# Mutating an antibody Fv against a bacterial DUF1491 protein

The most distinctive residue of this site is a lysine on a target helix, which the starting antibody surrounds with acidic side chains, a leucine and a backbone hydrogen bond. The target is a bacterial DUF1491 domain-containing protein, possibly just one domain of it.

Target: MIIELKSEILINAGIRAAERNFTNAYVTKRGDSEAGAIFVKVDTLDGYAKLFTRNLKYDLINENDVVEFVNLYPDKKLQNIDIDKRITKEIQIDSDCWIVEIEDKEGRNPFQNLNC

Starting Fv: VH: EVKLVESGGGLVQPGGSLSLSCAASGFIFRAFAMTWVRQPPGKALEWLALIRSKKEGETTEYSASVKGRFTISRDNSQSILYLQMNALRAEDSATYYCTRAYGKSYAMAYWGQGTTLTVSS VL: DIQMTQSPASLSVSVGETVTITCRATKNIKESVAWYQQKQGRSPQLLVYAADLPFDGVPSRFSGSGSGTQFSLRINSLQSEDFGNYYCQHNSPSSSTFGGGTKLEIK

In silico complex, binder last:
């Protein structure tokens, strides 16, 4: 059971997962290395985007050691401007959060199930 | 998964004391503010106390209803949140919940199942 | 101290209807409001924080709105699992106040 999994470790693992999948991923705002909340924007390059955050209900998924990120708007298709408004508001609430931006036409999120 | 488990509730006479604890797991305990909230039977939720993260100095805040009688504290090495309750009154009878703040919004994203205190002669 | 006046105290509605629960603060609290659902015999669950931000896993039929002193929680296309109690809450780094609650009963 992973009891203490630091945010920067998850960020690094997610960037490496994106690199393995040849997916553009950028840390556009650094946060607190230990416990900063993590938001992942996936720009589908058609004016729309998805927004994910870490699912803390599941620190292990499937065969163990899988950290899940969940879509905050699973039944909506939101424009980039709306996702960016949410991100701006999250930063105003918590300046310690991390923002990752990913470009993927199919809306894939390399952070979605991380092996640690 | 984030997990909060309260314990220590029971029956106490007026004027008595009782200590509640909340065992936390599934997150970096020291990095989050923690709170206690109570709910008398059939009544609304009432916030009681907050203790900030280790990084923020573990400073505390109390509602007026319990200030001076209740003390919130934390043991970051064991991941346990405490509530020491003194000078208990009948109106303190309630289910007590341990909660974890959601970042710096202080919204209460995670709740334990609660432990029940009854103050009765 | 900030008080939160929540209304209505109770509602009895049918599945499929849209309901709105309101909460009024005694002072301008900007968007520092959260909404919770509590089903009978269970712990509260966070629905909305910062007035209009949905929490993880909350169905899209729940939406929050408002700023300043007036806040609302709207439930579109009510489902049978939505019955229970709903609470608004003002939260800050130093204090918190819950509204009096709204009991939502499904006909």
């Amino acid at each position: 059971m992973i009891i203490e999994l630091k945010s920067e470790i998850l960020i690094n693992a997610g960037i490496r997962a994106a690199e393995r999948n040849f997916t553009n991923a950028y840390v556009t705002k650094r946060g607190d290395s230990e416990a900063g909340a993590i938001f992942v924007k996936v720009d589908t390059l058609d004016g729309y985007a998805k927004l994910f955050t870490r699912n803390l209900k599941y620190d292990l998924i499937n065969e163990n050691d899988v950290v899940e990120f969940v879509n905050l708007y699973p039944d909506k298709k939101l424009q980039n401007i709306d996702i960016d408004k949410r991100i701006t508001k999250e930063i105003q609430i918590d300046s310690d959060c991390w923002i990752v931006e990913i470009e993927d036409k199919e809306g894939r999120n390399p952070f979605q199930n991380l092996n640690c | 998964e984030v997990k909060l488990v309260e314990s220590g509730g029971g029956l106490v006479q007026p004027g008595g004391s009782l200590s509640l604890s909340c065992a936390a797991s599934g997150f970096i305990f020291r990095a989050f503010a923690m709170t206690w909230v109570r709910q008398p039977p059939g009544k609304a939720l009432e916030w009681l106390a907050l203790i900030r993260s280790k990084k923020e100095g573990e400073t505390t805040e109390y509602s007026a209803s319990v200030k001076g009688r209740f003390t919130i504290s934390r043991d970051n090495s064991q991941s346990i949140l405490y509530l020491q309750m003194n000078a208990l009154r009948a109106e303190d009878s309630a289910t007590y919940y341990c909660t974890r703040a959601y970042g710096k919004s202080y919204a209460m994203a995670y709740w334990g199942q609660g432990t029940t205190l009854t103050v009765s002669s | 101290d900030i008080q939160m006046t929540q209304s209505p105290a109770s509602l009895s509605v049918s599945v499929g209807e849209t309901v709105t629960i309101t909460c009024r603060a005694t002072k301008n609290i900007k968007e520092s409001v959260a909404w919770y659902q509590q089903k009978q015999g269970r712990s509260p669950q966070l629905l909305v924080y910062a007035a209009d931000l949905p929490f993880d896993g909350v169905p899209s039929r729940f939406s929050g709105s408002g700023s300043g002193t007036q806040f609302s929680l709207r439930i579109n296309s009510l489902q049978s699992e939505d019955f229970g109690n709903y609470y608004c809450q003002h939260n800050s780094p130093s204090s918190s106040t819950f509204g009096g609650g709204t009991k939502l009963e499904i006909k």

All structures and outcomes here are computed predictions, so real binding may differ. HC and LC mark the antibody's heavy and light chains, and unprefixed residues belong to the target. Numbering is sequential along each chain. Each variant is built on and compared with the incumbent, the best design so far.

## 1. HC Arg30Asn, LC Glu31Asp

HC Arg30 in CDR-H1 forms a salt bridge with Glu34 but sits near the like-charged Lys6. LC Glu31 in CDR-L1 pairs with Lys89, that helical lysine.

Predicted binding is essentially unchanged, and the starting design stays. LC Asp31 keeps the salt bridge, while HC Asn30 makes no lasting contact. Losing an attraction and a repulsion together may roughly cancel.

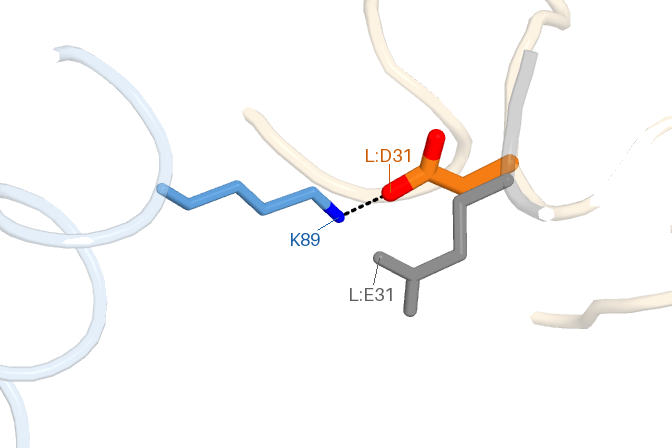
LC Glu31Asp beside Lys89, with the old side chain gray, the new one orange and target residues blue. Throughout, dashed lines are the polar contacts of just the one model drawn; the description keeps to bonds found in a majority of the models.

## 2. HC Gly103Asn, HC Tyr110Leu, LC Leu53Met

In CDR-H3, HC Gly103 grazes Asp94 and HC Tyr110 rests against Leu56. LC Leu53 in CDR-L2 lies on Arg86 and Lys89.

Predicted affinity increases, making this the incumbent. HC Asn103 settles against Asp94, and LC Met53 extends its coverage to Glu90 and Ile93. HC Leu110 only brushes Leu56 and Tyr58, but LC Phe55 now meets Leu56. A flexible methionine plausibly suits the hydrocarbon stems of the helix's charged residues, though its share cannot be separated.

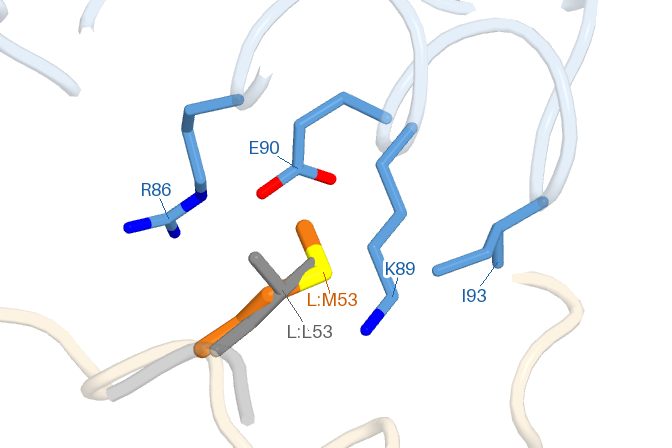
LC Leu53Met with Arg86, Lys89, Glu90 and Ile93.

## 3. HC Phe32Ile, HC Tyr102His, LC Asp52Ser

HC Phe32 sits against Ala35, HC Tyr102 against Leu56, and LC Asp52 pairs with Lys89.

The combination is computed to be strongly unfavorable, and no reliable complex emerges. Shrinking both aromatics while removing a salt bridge probably strips away too much.

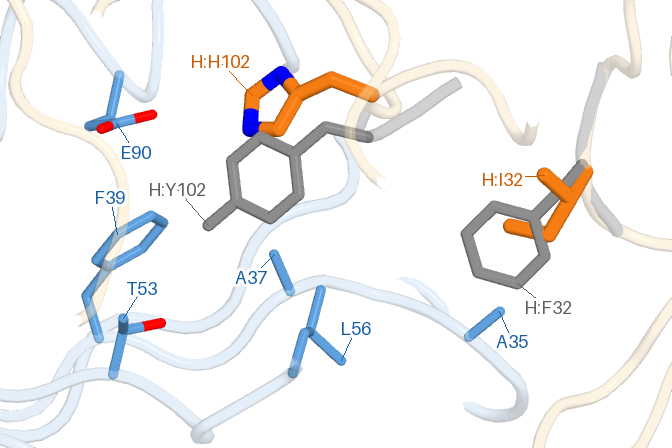
HC Tyr102His and HC Phe32Ile, overlaid on the incumbent's pose near Ala35, Phe39 and Leu56.

## 4. HC Ile28Val, LC Tyr49Leu

HC Ile28 contacts Glu4, Lys6 and Glu34. LC Tyr49, a framework residue, hydrogen-bonds to Arg86 and Glu90.

Predicted binding is reduced. HC Val28 shifts to Ala35, which HC Phe32 no longer covers, and LC Leu49 only skims Ile93. HC Tyr102 gains a hydrogen bond to Glu90 and HC Lys104 a salt bridge to Asp94, apparently without compensating. Leucine cannot replace the tyrosine's hydrogen bonds, a likely part of the cost.

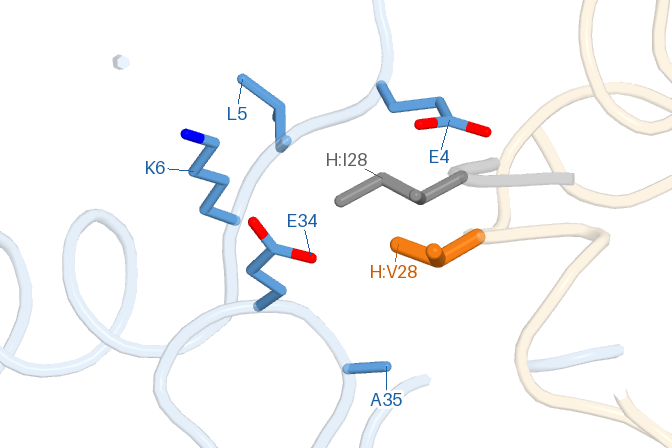
HC Ile28Val among Glu4, Lys6, Glu34 and Ala35.

## 5. HC Ile28Tyr, HC Arg30Tyr, LC Met53Trp

HC Ile28 and HC Arg30 both engage Glu34, by packing and by charge respectively, while LC Met53 lies along the helix.

These mutations are predicted to impair binding severely, leaving the placement uncertain. Large, rigid rings may crowd surfaces that slimmer side chains fit.

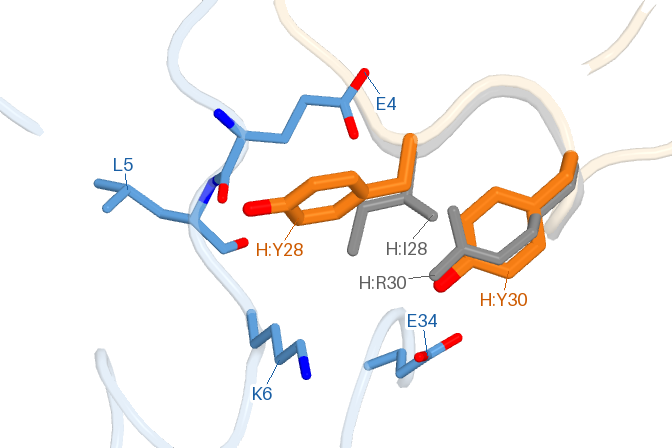
HC Ile28Tyr and HC Arg30Tyr, superimposed on the incumbent's pose by Glu4, Lys6 and Glu34.

## 6. HC Phe27Arg, HC Ala31Asp, HC Lys104Leu

HC Phe27 lightly contacts Glu4, as HC Ala31 does Ala35. HC Lys104 leans on Asp94 and forms a salt bridge with Asp96.

Predicted affinity decreases sharply, with no dependable docking. Leucine cannot pair with Asp96, and the new aspartate brings negative charge toward an already acidic region. Either could contribute.

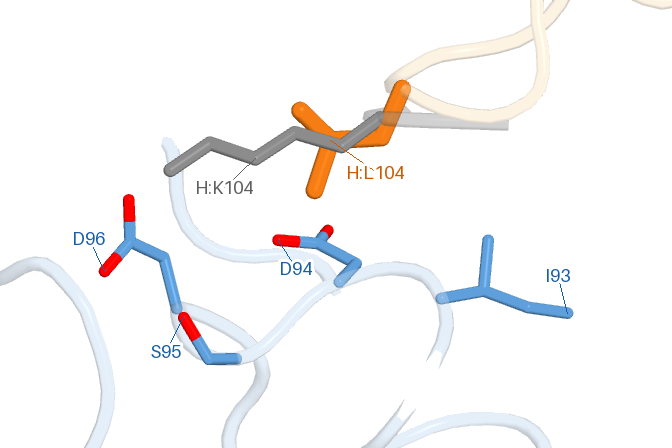
HC Lys104Leu with Ile93, Asp94 and Asp96.

## 7. HC Gly26Tyr, HC Ala31Ile, HC Ser105Thr

HC Gly26, HC Ala31 and HC Ser105 make only glancing contact with Ile2, Ala35 and Ile93, respectively.

Enlarging them is predicted to be highly deleterious, and the complex is poorly defined. Such faint contacts do not explain the loss; crowding or altered loop shape might.

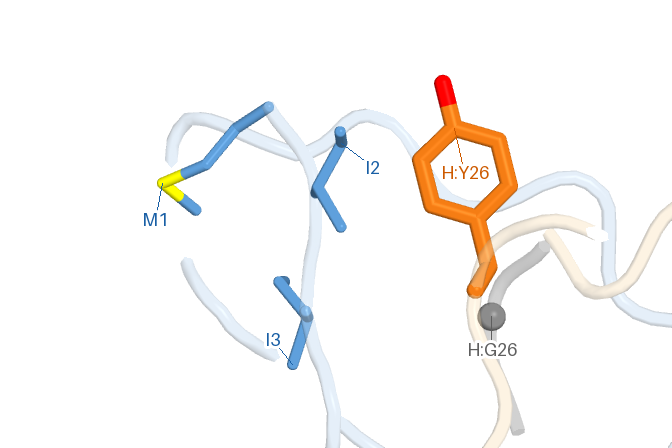
HC Gly26Tyr near Met1, Ile2 and Ile3.

## 8. HC Gly26Met, HC Asn103Tyr

HC Gly26 grazes Ile2, and HC Asn103 rests on Asp94.

The pair is predicted to be neutral, so the incumbent remains. HC Met26 lies against Leu60 with a backbone-to-backbone hydrogen bond, while HC Tyr103 trades Asp94 for Gly36 and Ala37. HC Arg30 gains a salt bridge to Glu4 but approaches Lys6. Both mutated positions seem able to accept bulk, without net benefit here.

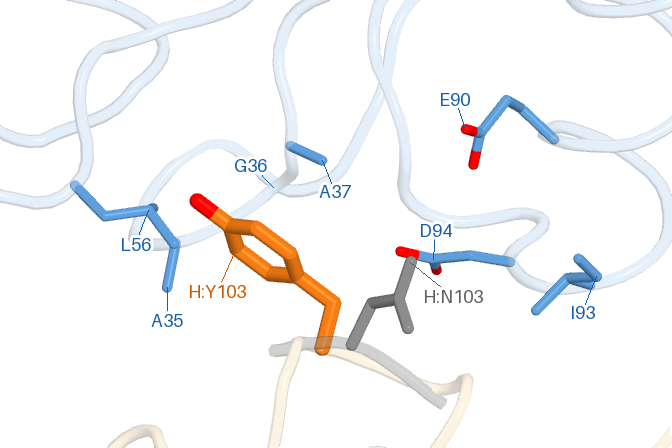
HC Asn103Tyr with Gly36, Ala37 and Asp94.

## 9. HC Phe32Leu, HC Asn103Asp, LC Pro54Ser

HC Phe32 covers Ala35 and HC Asn103 meets Asp94. LC Pro54 sits against Tyr73 and makes a backbone hydrogen bond to Arg86.

Predicted binding is greatly reduced, and the antibody cannot be placed reliably. An aspartate beside Asp94 should be repelled, and losing proline may loosen CDR-L2. As in variant 3, HC Phe32 is also gone.

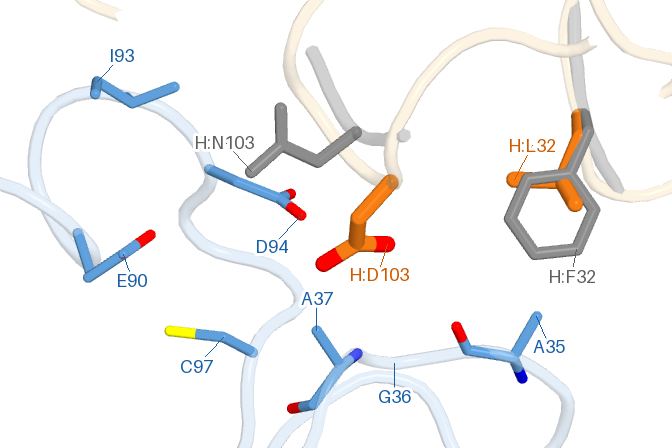
HC Asn103Asp and HC Phe32Leu, laid over the incumbent's pose near Ala35, Glu90 and Asp94.

## 10. HC Phe27Trp, LC Asn91Val

HC Phe27 just reaches Glu4, while LC Asn91 in CDR-L3 has no persistent target contact.

This variant is predicted to improve binding and becomes the incumbent. HC Trp27 packs against Glu4, and HC Val2 gains contact with Asp59 and Leu60, including a backbone hydrogen bond to Asp59. The larger ring may fill spare room. LC Val91 stays off the target, so any contribution from it is presumably indirect.

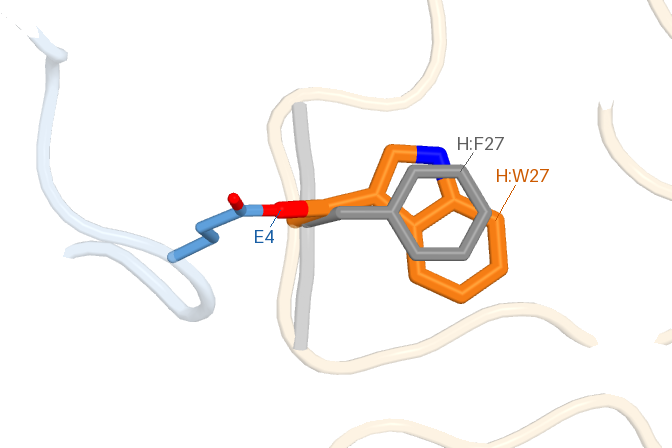
HC Phe27Trp against Glu4.

## 11. HC Gly26Ser, HC Arg100His, HC Tyr102Trp

HC Gly26 brushes Ile3 and Glu4. Leu56 is touched lightly by HC Arg100 and more fully by HC Tyr102.

The set is computed to be unfavorable. HC Trp102 keeps Leu56, HC His100 loses it, and HC Ser26 only skims Glu4 and Leu60. HC Val2 also leaves Asp59 and HC Ile28 leaves Lys6, suggesting that this edge of the interface shifts.

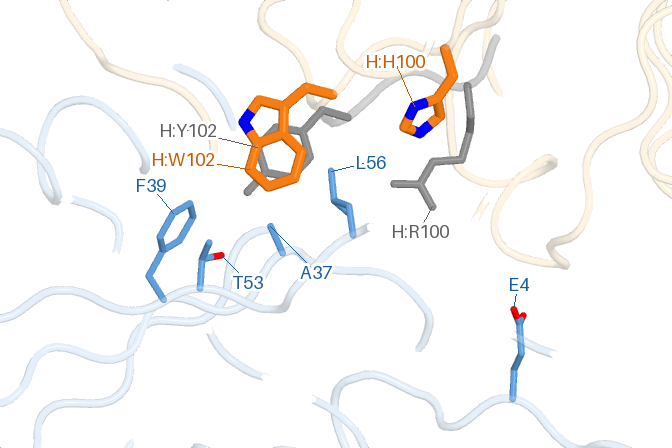
HC Tyr102Trp and HC Arg100His with Phe39, Thr53 and Leu56.

## 12. HC Trp27Phe, HC Asn103Tyr, HC Lys104Ser

HC Trp27 lies on Glu4, HC Asn103 and HC Lys104 both contact Asp94, and the lysine pairs with Asp96.

Predicted affinity decreases steeply, with no trustworthy binding mode. HC Phe27 and HC Tyr103 are tolerated together in variant 8, so losing the lysine is the leading suspect, although the background differs. Variant 6 fits that reading.

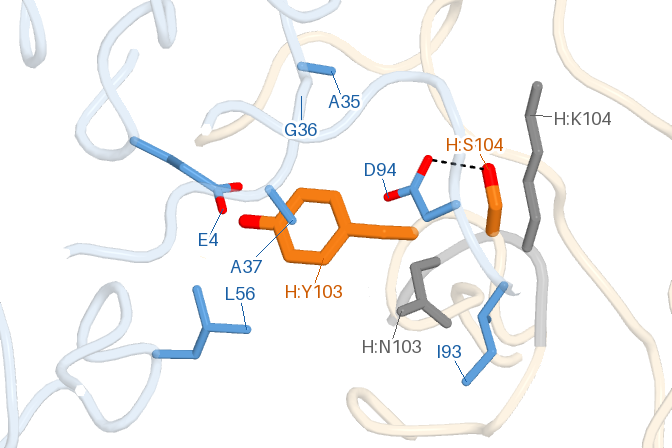
HC Lys104Ser and HC Asn103Tyr near Ala37, Ile93 and Asp94.

## 13. HC Arg30Lys, HC Asn103Ile, LC Ala50His

HC Arg30 pairs with Glu34, HC Asn103 meets Asp94, and LC Ala50 makes a backbone hydrogen bond to Lys89.

The result is computed to be very unfavorable, and the docking is uncertain. Since HC positions 30 and 103 tolerate other substitutions, histidine crowding the helix is a reasonable guess. A branched hydrophobe beside Asp94 could also hurt.

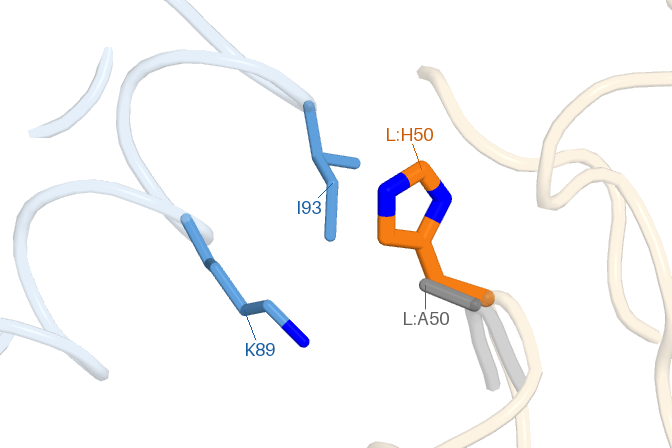
LC Ala50His beside Lys89 and Ile93.

## 14. HC Ile28Asn, HC Ala109Leu, LC Tyr49Arg

HC Ile28 contacts Lys6 and Glu34, HC Ala109 grazes Leu56, and LC Tyr49 hydrogen-bonds to Arg86 and Glu90.

Predicted binding is markedly reduced. HC Asn28 hydrogen-bonds to Glu34 instead of packing, and HC Leu109 still only grazes Leu56. LC Arg49 forms a salt bridge with Glu90 but sits close to Arg86. Like charges also approach between HC Arg30 and Lys6, and between HC Glu56 and Asp96. A neutral hydroxyl probably suits the oppositely charged Arg86 and Glu90 better, though HC Ile28 changes too, as in variant 4.

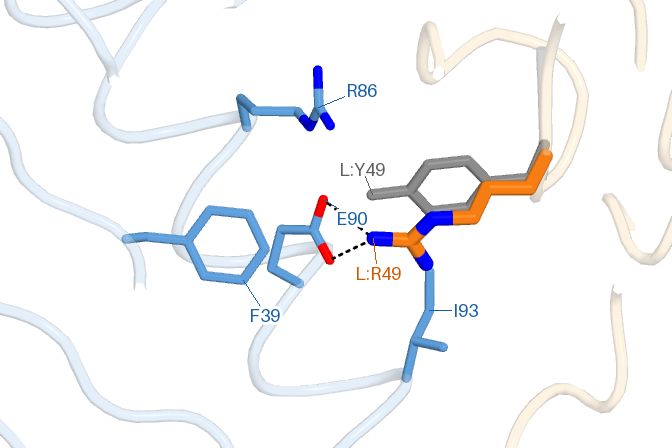
LC Tyr49Arg with Arg86, Glu90 and Ile93.

## 15. HC Met108Leu, LC Asp52Glu, LC Asp56Ala

HC Met108 makes no stable target contact, and LC Asp52 pairs with Lys89. LC Asp56 touches Asn55 and Val70 and hydrogen-bonds to the Leu56 backbone.

The combination is predicted to be beneficial and takes over as incumbent. LC Glu52 keeps the salt bridge, HC Leu108 stays off the target, and LC Ala56 lightly contacts Thr53, Arg54, Val70 and Leu72. HC Val2 loses Asp59 and Leu60. The contacts do not explain the gain, though removing a charge beside Val70 may lower the cost of shedding water.

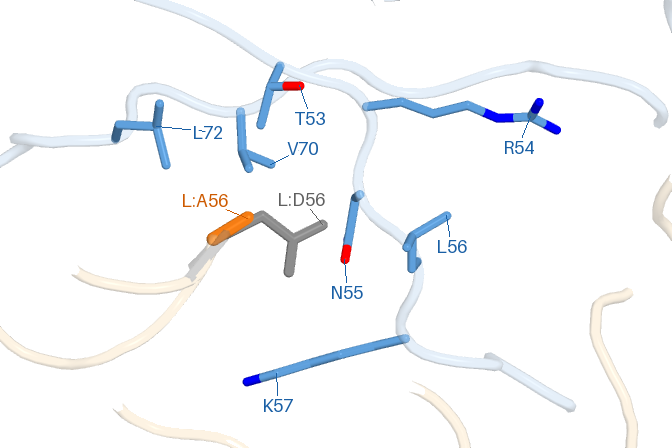
LC Asp56Ala among Thr53, Arg54, Asn55, Leu56, Val70 and Leu72.

## The resulting design

The best design overall is variant 15, which also carries the mutations of variants 2 and 10. Its predicted binding is greatly improved over the start, and its interface is modelled with confidence.

Final Fv: VH: EVKLVESGGGLVQPGGSLSLSCAASGWIFRAFAMTWVRQPPGKALEWLALIRSKKEGETTEYSASVKGRFTISRDNSQSILYLQMNALRAEDSATYYCTRAYNKSYALALWGQGTTLTVSS VL: DIQMTQSPASLSVSVGETVTITCRATKNIKESVAWYQQKQGRSPQLLVYAAEMPFAGVPSRFSGSGSGTQFSLRINSLQSEDFGNYYCQHVSPSSSTFGGGTKLEIK

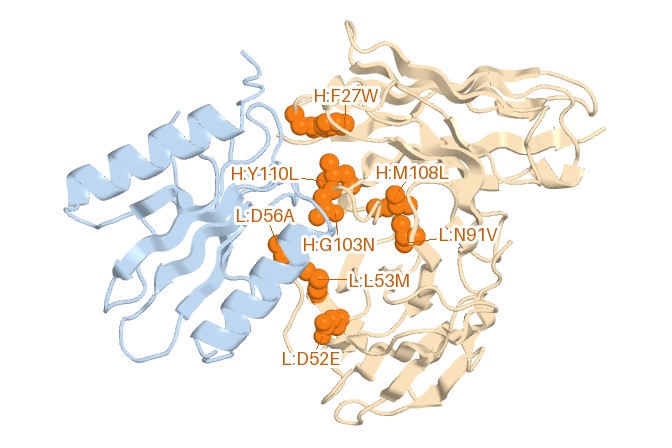
The final complex, with the target pale blue, the antibody pale orange and side chains that differ from the start as orange spheres.

## What this target wants

Because the mutations come in groups, these preferences are inferences. Along the helix, the predictions favor a neutral hydrogen-bonding ring at LC Tyr49 for Arg86 and Glu90, an acid at LC position 52 for Lys89, and flexible LC Met53 reaching Ile93. They also favor keeping LC Ala50 small and LC Pro54 in place.

On the acidic loops, they favor positive partners: HC Lys104 for Asp96 and HC Lys55 for Asp32 and Asp96, with uncharged HC Asn103 beside Asp94. HC Arg30 pairs with Glu34 but looks more replaceable. Packing comes from HC Ile28 on Lys6 and Glu34, HC Phe32 on Ala35, and HC Tyr102 and LC Phe55 on Leu56.

The predictions argue against removing HC Lys104, shrinking HC Phe32, placing like charges beside Asp94 or Arg86, and adding bulk at several close-fitting positions at once.